# Editing a minibinder against the Helicobacter copper chaperone PCu(A)C

Target sequence, PCu(A)C: MKLKVSLISLVCGIGMLFAAESKNIEITQPYTYTTRADSNMVGVFMHIKNLSSKPIRLLSGESERSKTFEIHKVEGEGKDKKMIAIKELEIKPKESLELKPGGLHLMLIDLKSPLKKGEKVDVTLHFDNKEKITLEVPVQERKQDSSRGAHKR

Starting binder, 65 residues: SEEELLSEFDEEEILQLRYQFLRELRRRRRRRRRRREEEFYSAEEVYERFLDYLRELARRRRRQQ

The predicted pose of the binder on its target:
């Protein structure tokens, strides 16, 4: 029996944590935030890589935890900074996009119940190449909320 | 002051809360039009109402500490 070049995968086992992958799309580091009683929506963040030689577009998504899904970008600076819903998100061949707080992101809107720390939210994404990817998105606290226990007087 | 108020929130959270606030305001305007009630707000008035909303949230959070 012979070990093949597949040992190459040992070389890079540290820095990559795949949350979901298809033939053409790789998604890593998904997360979302806990919600307060005064909020009915939440951002979803991740890295999306197009593994193919053709452009791929995220067209839509859904979750059983919400009634509406939107793709957002952030425009402007200072007081003019705002979220804008966009129709689709293009990922160029072989490129990665980071969806992050304050930047490009996904939004679950009209949440059916609050999201709590430690839960996972299923989100399904639909791409123009007819691929569907379902993610388990972990719910974590915002940095500001998690620092409450370190309160200083 | 406005800057002190905004500093009490995460920057991403402010963007989300503003989006939510504006979405609800648009929904209320559609309901008022259906009832033949009209109300107009300038962009400045809308922003000031958003700041009032944030002030209330900040007060609630301080009371819960």
């Amino acid at each position: 029996m012979k070990l093949k070049v597949s040992l190459i995968s040992l070389v890079c086992g540290i820095g990559m944590l795949f949350a979901a992958e298809s033939k053409n799309i790789e998604i890593t580091q998904p997360y979302t935030y806990t919600t307060r009683a005064d909020s009915n929506m939440v951002g979803v963040f991740m890295h999306i890589k197009n593994l193919s030689s053709k452009p791929i577009r995220l067209l839509s998504g859904e979750s059983e935890r919400s009634k509406t899904f939107e793709i957002h970008k952030v425009e402007g600076e200072g007081k003019d900074k705002k979220m804008i819903a966009i129709k689709e998100l293009e990922i160029k061949p072989k490129e990665s996009l980071e969806l992050k707080p304050g930047g490009l992101h996904l939004m679950l809107i009209d949440l059916k119940s609050p999201l709590k720390k430690g839960e996972k939210v299923d989100v399904t994404l639909h791409f123009d190449n007819k691929e569907k990817i379902t993610l388990e998105v972990p719910v974590q606290e915002r940095k500001q909320d998690s620092s409450r226990g370190a309160h200083k007087r | 002051s406005e800057e002190e108020l905004l500093s009490e929130f995460d920057e991403e959270e402010i963007l989300q809360l503003r989006y939510q606030f504006l979405r609800e305001l648009r929904r209320r305007r559609r309901r008022r039009r259906r009832r033949r009630e009209e109300e107009f707000y300038s962009a400045e008035e809308v922003y000031e109402r958003f700041l009032d909303y944030l002030r209330e949230l900040a007060r609630r959070r301080r009371r819960q500490q």

The site is a set of target strands bearing M41, V74 and M83, bordered by charged loop residues including R36, D38, K79, K81, D110 and R142. The binder's second helix supplies most contacts, with L15 and Y19 against the nonpolar patch, while its third helix reaches target R36 and D38. All structures and binding effects here are predicted by computation, and none is measured.

## R to N at position 23

Changing R to N at position 23 leaves predicted binding about the same. The arginine, on the second helix, forms a salt bridge with target D110, whereas the shorter asparagine finds no lasting partner. That bridge appears dispensable in the starting design.

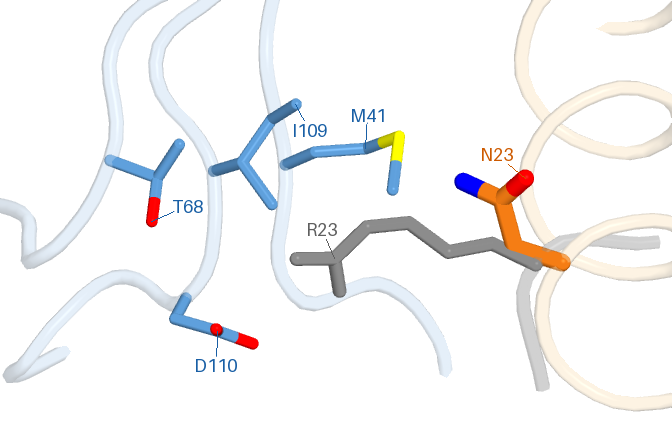
R to N at position 23, with the old side chain gray, the new one orange, and target M41, T68, I109 and D110 blue. Each close-up shows one of several predicted models, with close polar atoms joined by dashes; a bond that most other predictions lack is treated as absent in the text.

## Q to W at position 16

Q to W at position 16 gives a predicted loss. This second-helix glutamine hydrogen bonds to target S39, R142 and the M41 backbone. Tryptophan gives up those bonds and lies against target M41 and M83. Binder Y19 also loses contact with M41, suggesting that the large ring crowds its neighbors.

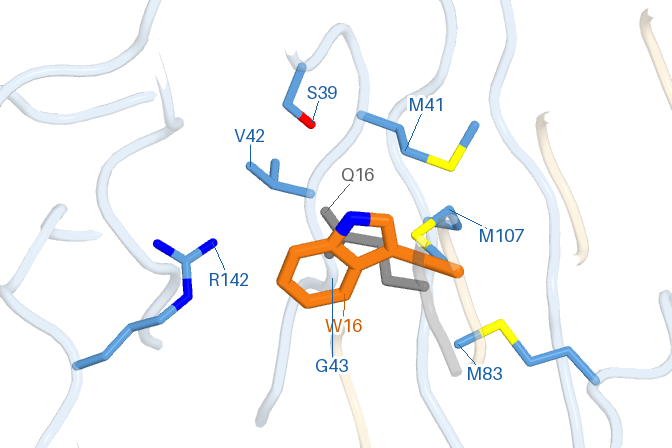
Q to W at position 16, with target S39, M41, M83 and R142.

## L to I at position 57

With L to I at position 57, the modelled interaction gets stronger. Both side chains rest against target D38 from the third helix, and binder Q20 loses a hydrogen bond to target S39, so the contacts do not explain the gain. This variant becomes the best design so far.

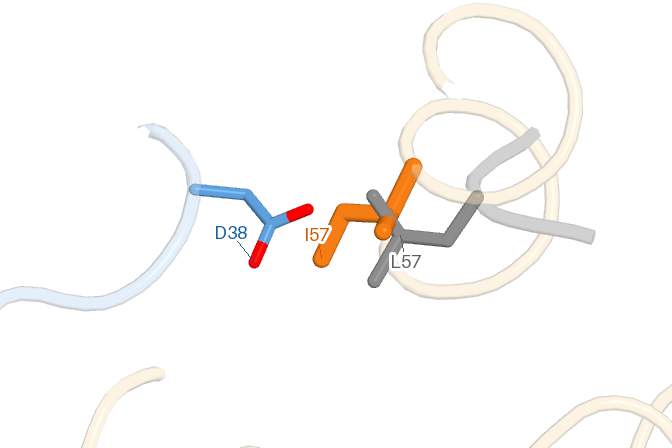
L to I at position 57, beside target D38.

## D to T at position 10

The variant with D to T at position 10 underperforms in silico. This loop residue goes from grazing target R142 and Q144 to grazing R36, and binder E13 and Q16 lose their contacts with target R142. The negative charge may help keep that arginine in place.

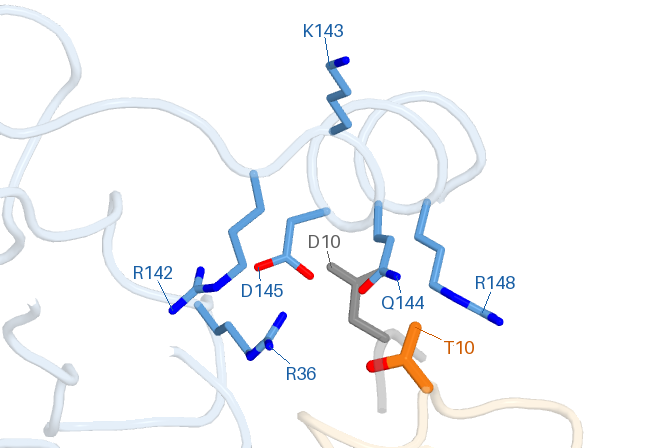
D to T at position 10, with target R36, R142 and Q144.

## R to K at position 23

R to K at position 23 is disfavored by the calculation. Arginine now touches target I109 as well as pairing with D110, while lysine only brushes E70 and I109. Since asparagine is tolerated in the starting design, the missing bridge alone is an unlikely explanation. Lost contacts with target R142 may contribute.

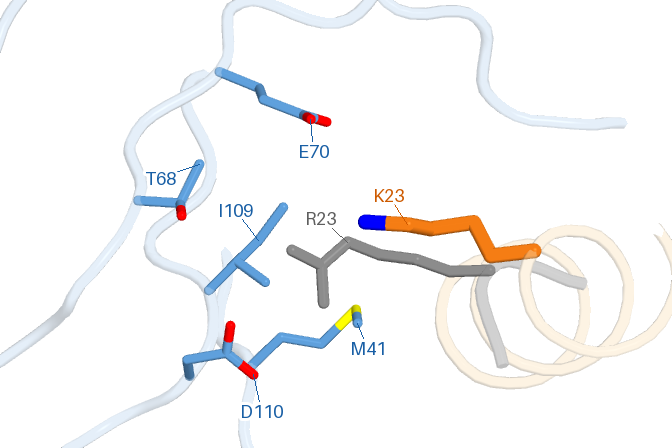
R to K at position 23, with target E70, I109 and D110.

## Q to Y at position 20

Q to Y at position 20 makes a poorer predicted binder. From the second helix, glutamine hydrogen bonds to the backbone of target D38 and N40. Tyrosine instead bonds to target D110 and lies against N40, M41 and I109, which apparently cannot replace the grip on the loop backbone.

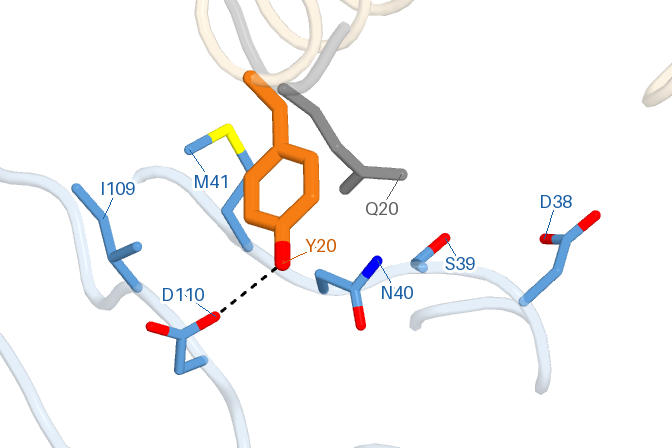
Q to Y at position 20, with target D38, N40, I109 and D110.

## Q to D at position 20

A large predicted loss follows Q to D at position 20. Aspartate retains only the contact with target M41. It is shorter and cannot donate hydrogen bonds, so both replacements point to the value of glutamine's reach and amide group.

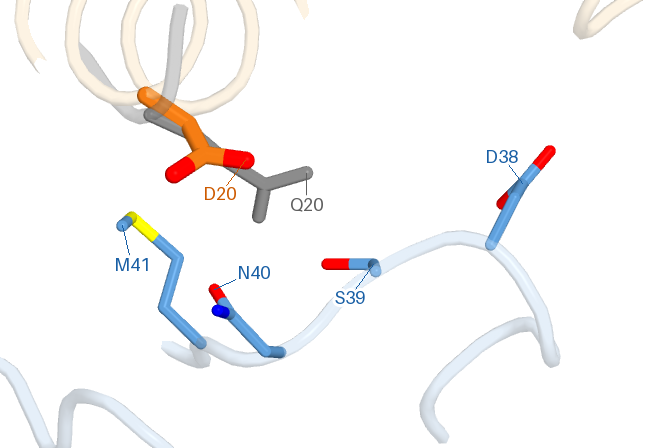
Q to D at position 20, with target D38, S39, N40 and M41.

## R to I at position 61

R to I at position 61 makes little difference in silico. The third-helix arginine pairs with target D38 but sits near the positive target R36. Isoleucine still touches R36, while binder E13 and R60 gain salt bridges to target R36 and D38, respectively. These changes may balance out, and the edit is not kept.

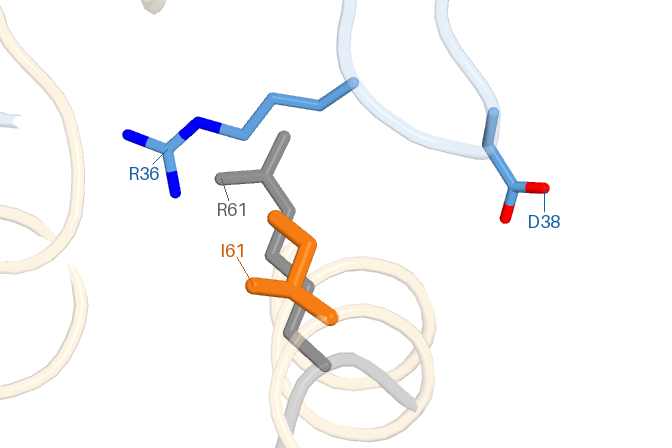
R to I at position 61, with target R36 and D38.

## I to K at position 57

The modelled interaction gets weaker with I to K at position 57. Lysine stays against target D38 and adds a hydrogen bond to its backbone. However, binder Q16 loses its bond to target R142 and binder Q20 leaves target S39, possibly outweighing the addition.

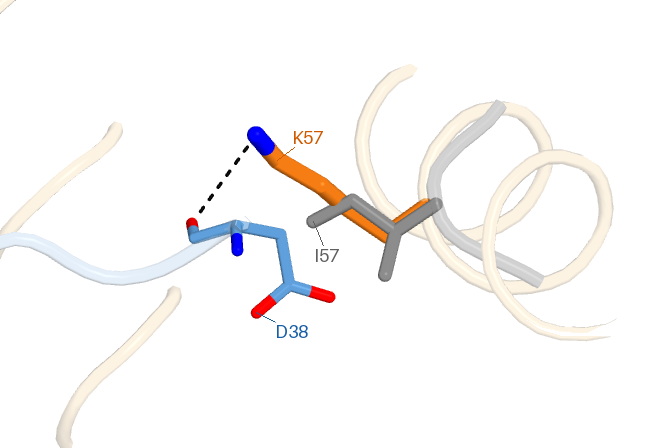
I to K at position 57, beside target D38.

## E to W at position 12

Predicted binding holds level with E to W at position 12. Early in the second helix, glutamate touches target F45 and P101 and pairs with R142. Tryptophan loses the salt bridge but also reaches target G43, M83, H105 and M107. Broader packing seems only to offset the lost charge pair, and E12 stays.

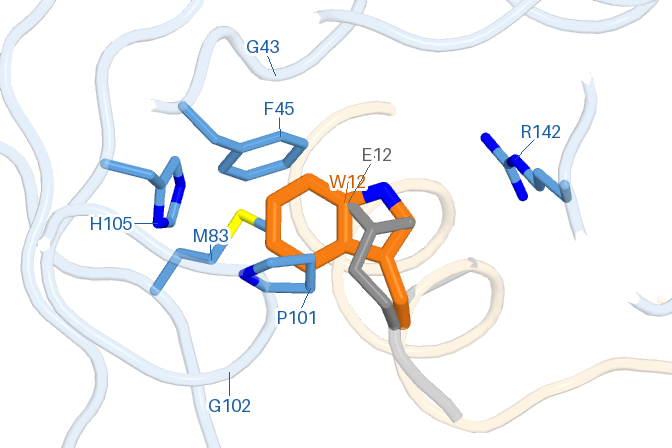
E to W at position 12, with target F45, M83, P101 and R142.

## L to A at position 15

L to A at position 15 brings a predicted loss. Leucine nestles among target V74, K81 and M83, but alanine no longer reaches V74. The binder shifts and sheds contacts with target R142, suggesting that leucine's bulk helps seat the second helix.

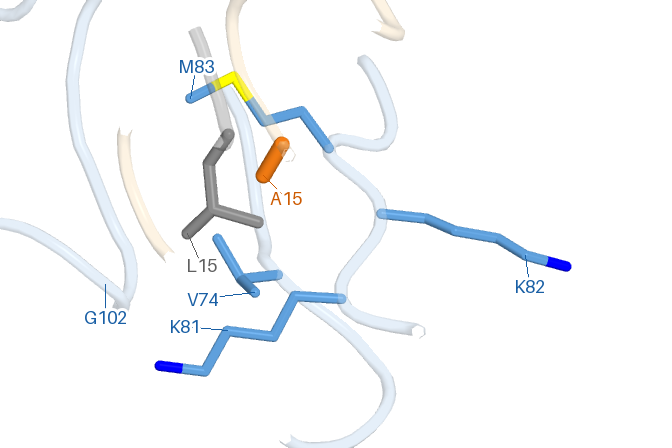
L to A at position 15, with target V74, K81 and M83.

## Y to Q at position 47

The calculation disfavors Y to Q at position 47. The third-helix tyrosine lies against target K79, whereas glutamine makes no persistent contact. Binder R18 also loses its bond to that lysine's backbone, so the ring may steady this target loop.

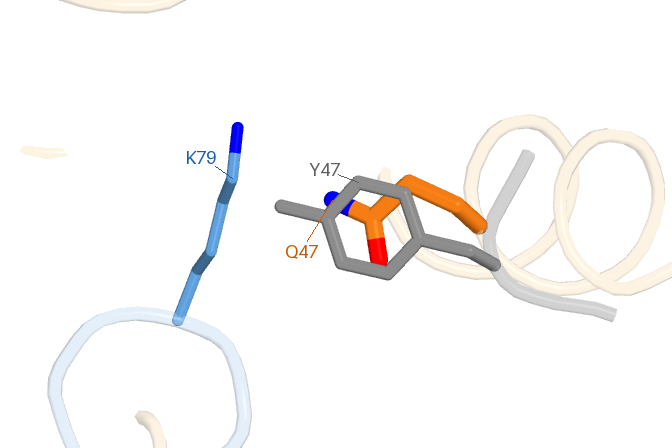
Y to Q at position 47, beside target K79.

## R to F at position 29

R to F at position 29 produces no clear predicted change. Neither side chain engages the target consistently from this part of the second helix, which probably explains the tolerance. The edit is not carried forward.

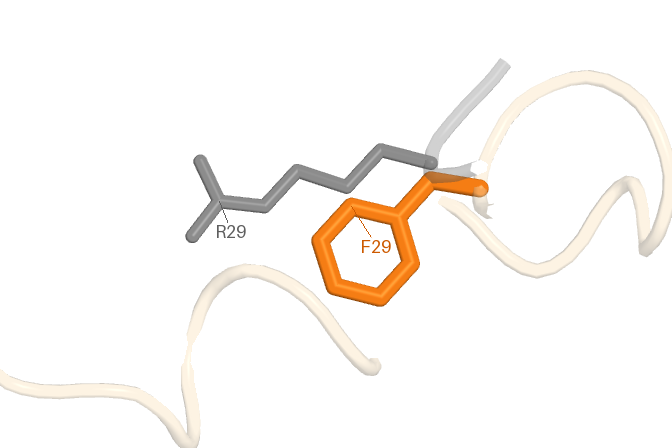
R to F at position 29, with no target residue near enough to draw.

## Q to L at position 16

With Q to L at position 16, the variant matches the best design so far in silico. Leucine keeps the contact with target M41 and trades the R142 hydrogen bond for packing against target V42 and M107. The position apparently need not be polar, though this edit is not adopted.

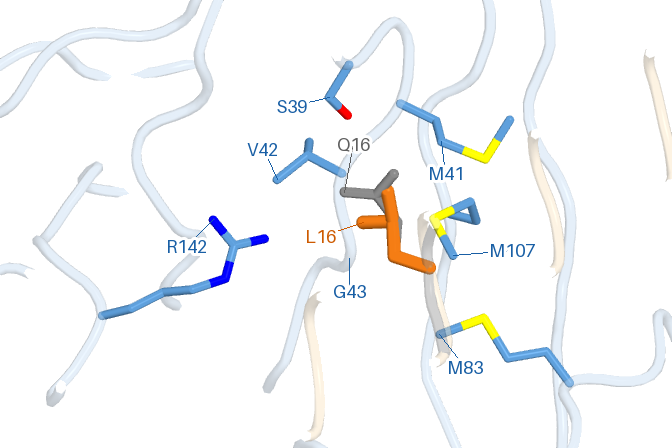
Q to L at position 16, with target M41, V42, M107 and R142.

## R to Y at position 18

R to Y at position 18 makes a far poorer predicted binder. Arginine reaches from the second helix to hydrogen bond with the backbone of target K79. The variant cannot be placed reliably on the target, so a poor fit of the rigid ring against this loop is only a guess.

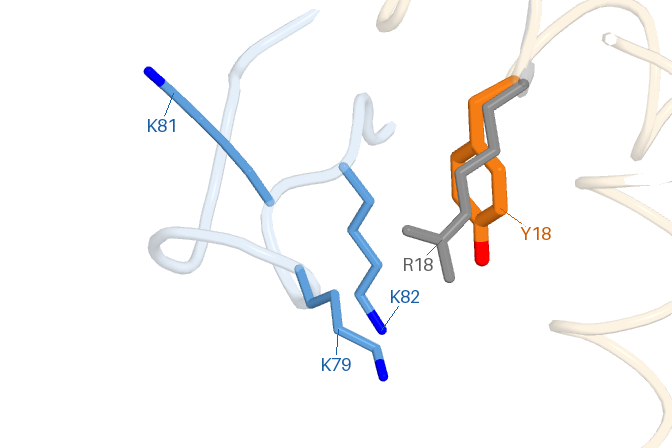
R to Y at position 18, overlaid on the earlier design's pose, with target K79, K81 and K82.

## E to R at position 13

The modelled interaction gets much weaker with E to R at position 13. This second-helix glutamate lies against target R142, while the new arginine sits against target R36. Binder Q16 and Q20 also lose hydrogen bonds. Repulsion in an already positive region is a likely cause.

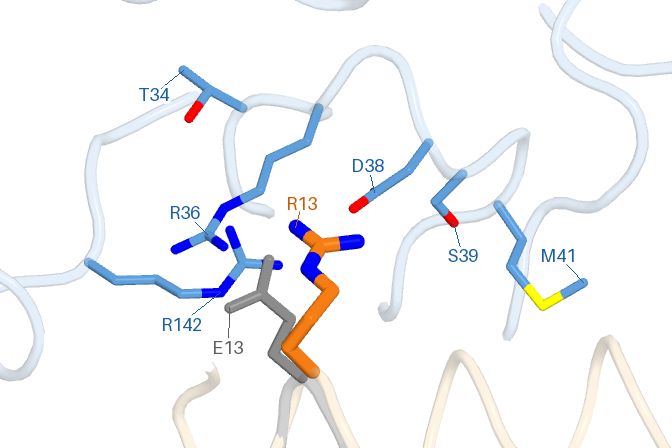
E to R at position 13, with target R36, D38 and R142.

## R to Q at position 18

R to Q at position 18 is about neutral in the calculation. Glutamine gives up the backbone bond to target K79 and only skims K81 and K82. Losing that bond is therefore unlikely to explain the tyrosine result by itself. The binder keeps R18.

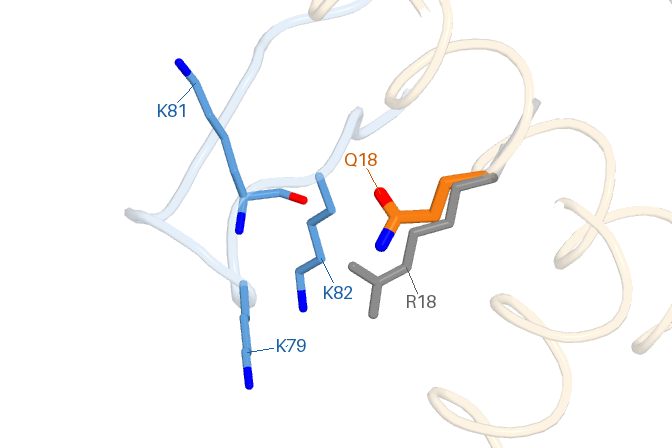
R to Q at position 18, with target K79, K81 and K82.

## R to K at position 27

Neither a predicted gain nor a loss comes from R to K at position 27. The edit preserves the charge at a second-helix position where neither residue maintains a target contact. R27 remains.

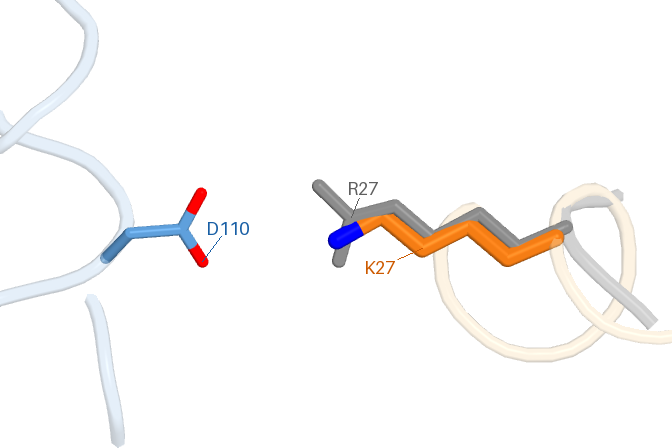
R to K at position 27, with target D110.

## Q to V at position 16

The variant with Q to V at position 16 outperforms the best design so far in silico and is kept. Valine stays against target M41 without the hydrogen bond to R142. Since leucine is neutral and tryptophan disfavored, a compact nonpolar group may fit best here, although valine gains no new partner.

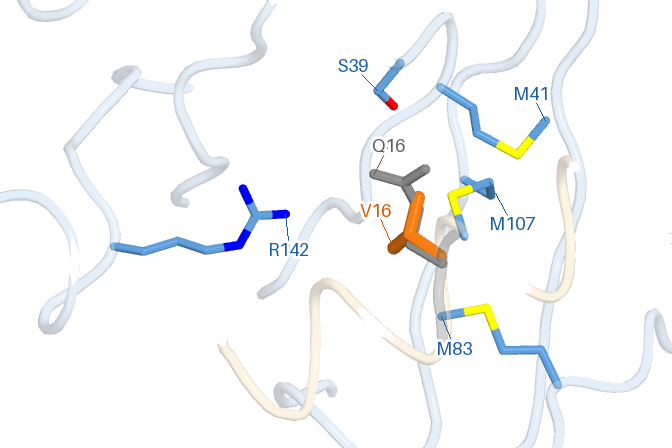
Q to V at position 16, with target M41, M83, M107 and R142.

## The final design

The overall best sequence: SEEELLSEFDEEEILVLRYQFLRELRRRRRRRRRRREEEFYSAEEVYERFLDYLREIARRRRRQQ

It carries L to I at position 57 and Q to V at position 16. Together they give a large predicted gain over the start, with a confidently modelled interface.

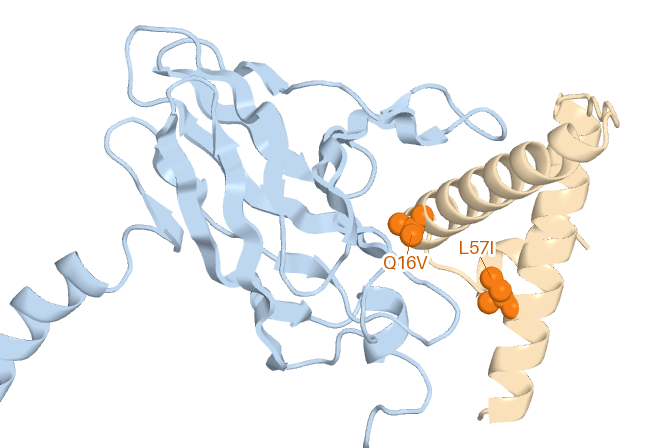
The final complex, with the target pale blue, the binder pale orange, and the edited side chains V16 and I57 as orange spheres.

## What this target wants from a binder

The predictions favor a helix with a nonpolar center laid across the target strands. Binder L15 supplies bulk against target V74, K81 and M83, and compact V16 meets target M41. Binder Y19, untested by edits, covers target M41, H72 and M83 and hydrogen bonds to E70.

Around that center, they favor glutamine at binder position 20 for the backbone of target D38 and N40, and acidic residues at 10 and 13 near target R142. On the third helix, they prefer tyrosine at 47 against target K79 and isoleucine at 57 against target D38. Binder positions 12, 27, 29 and 61 tolerate the replacements tried.

The calculations argue against positive charge at binder position 13, a large ring at 16 or 18, trimming 15 to alanine, replacing the amide at 20, and lysine at 23 or 57. Added contacts alone do not ensure a predicted gain, and many disfavored edits also disturb contacts elsewhere, especially with target R142.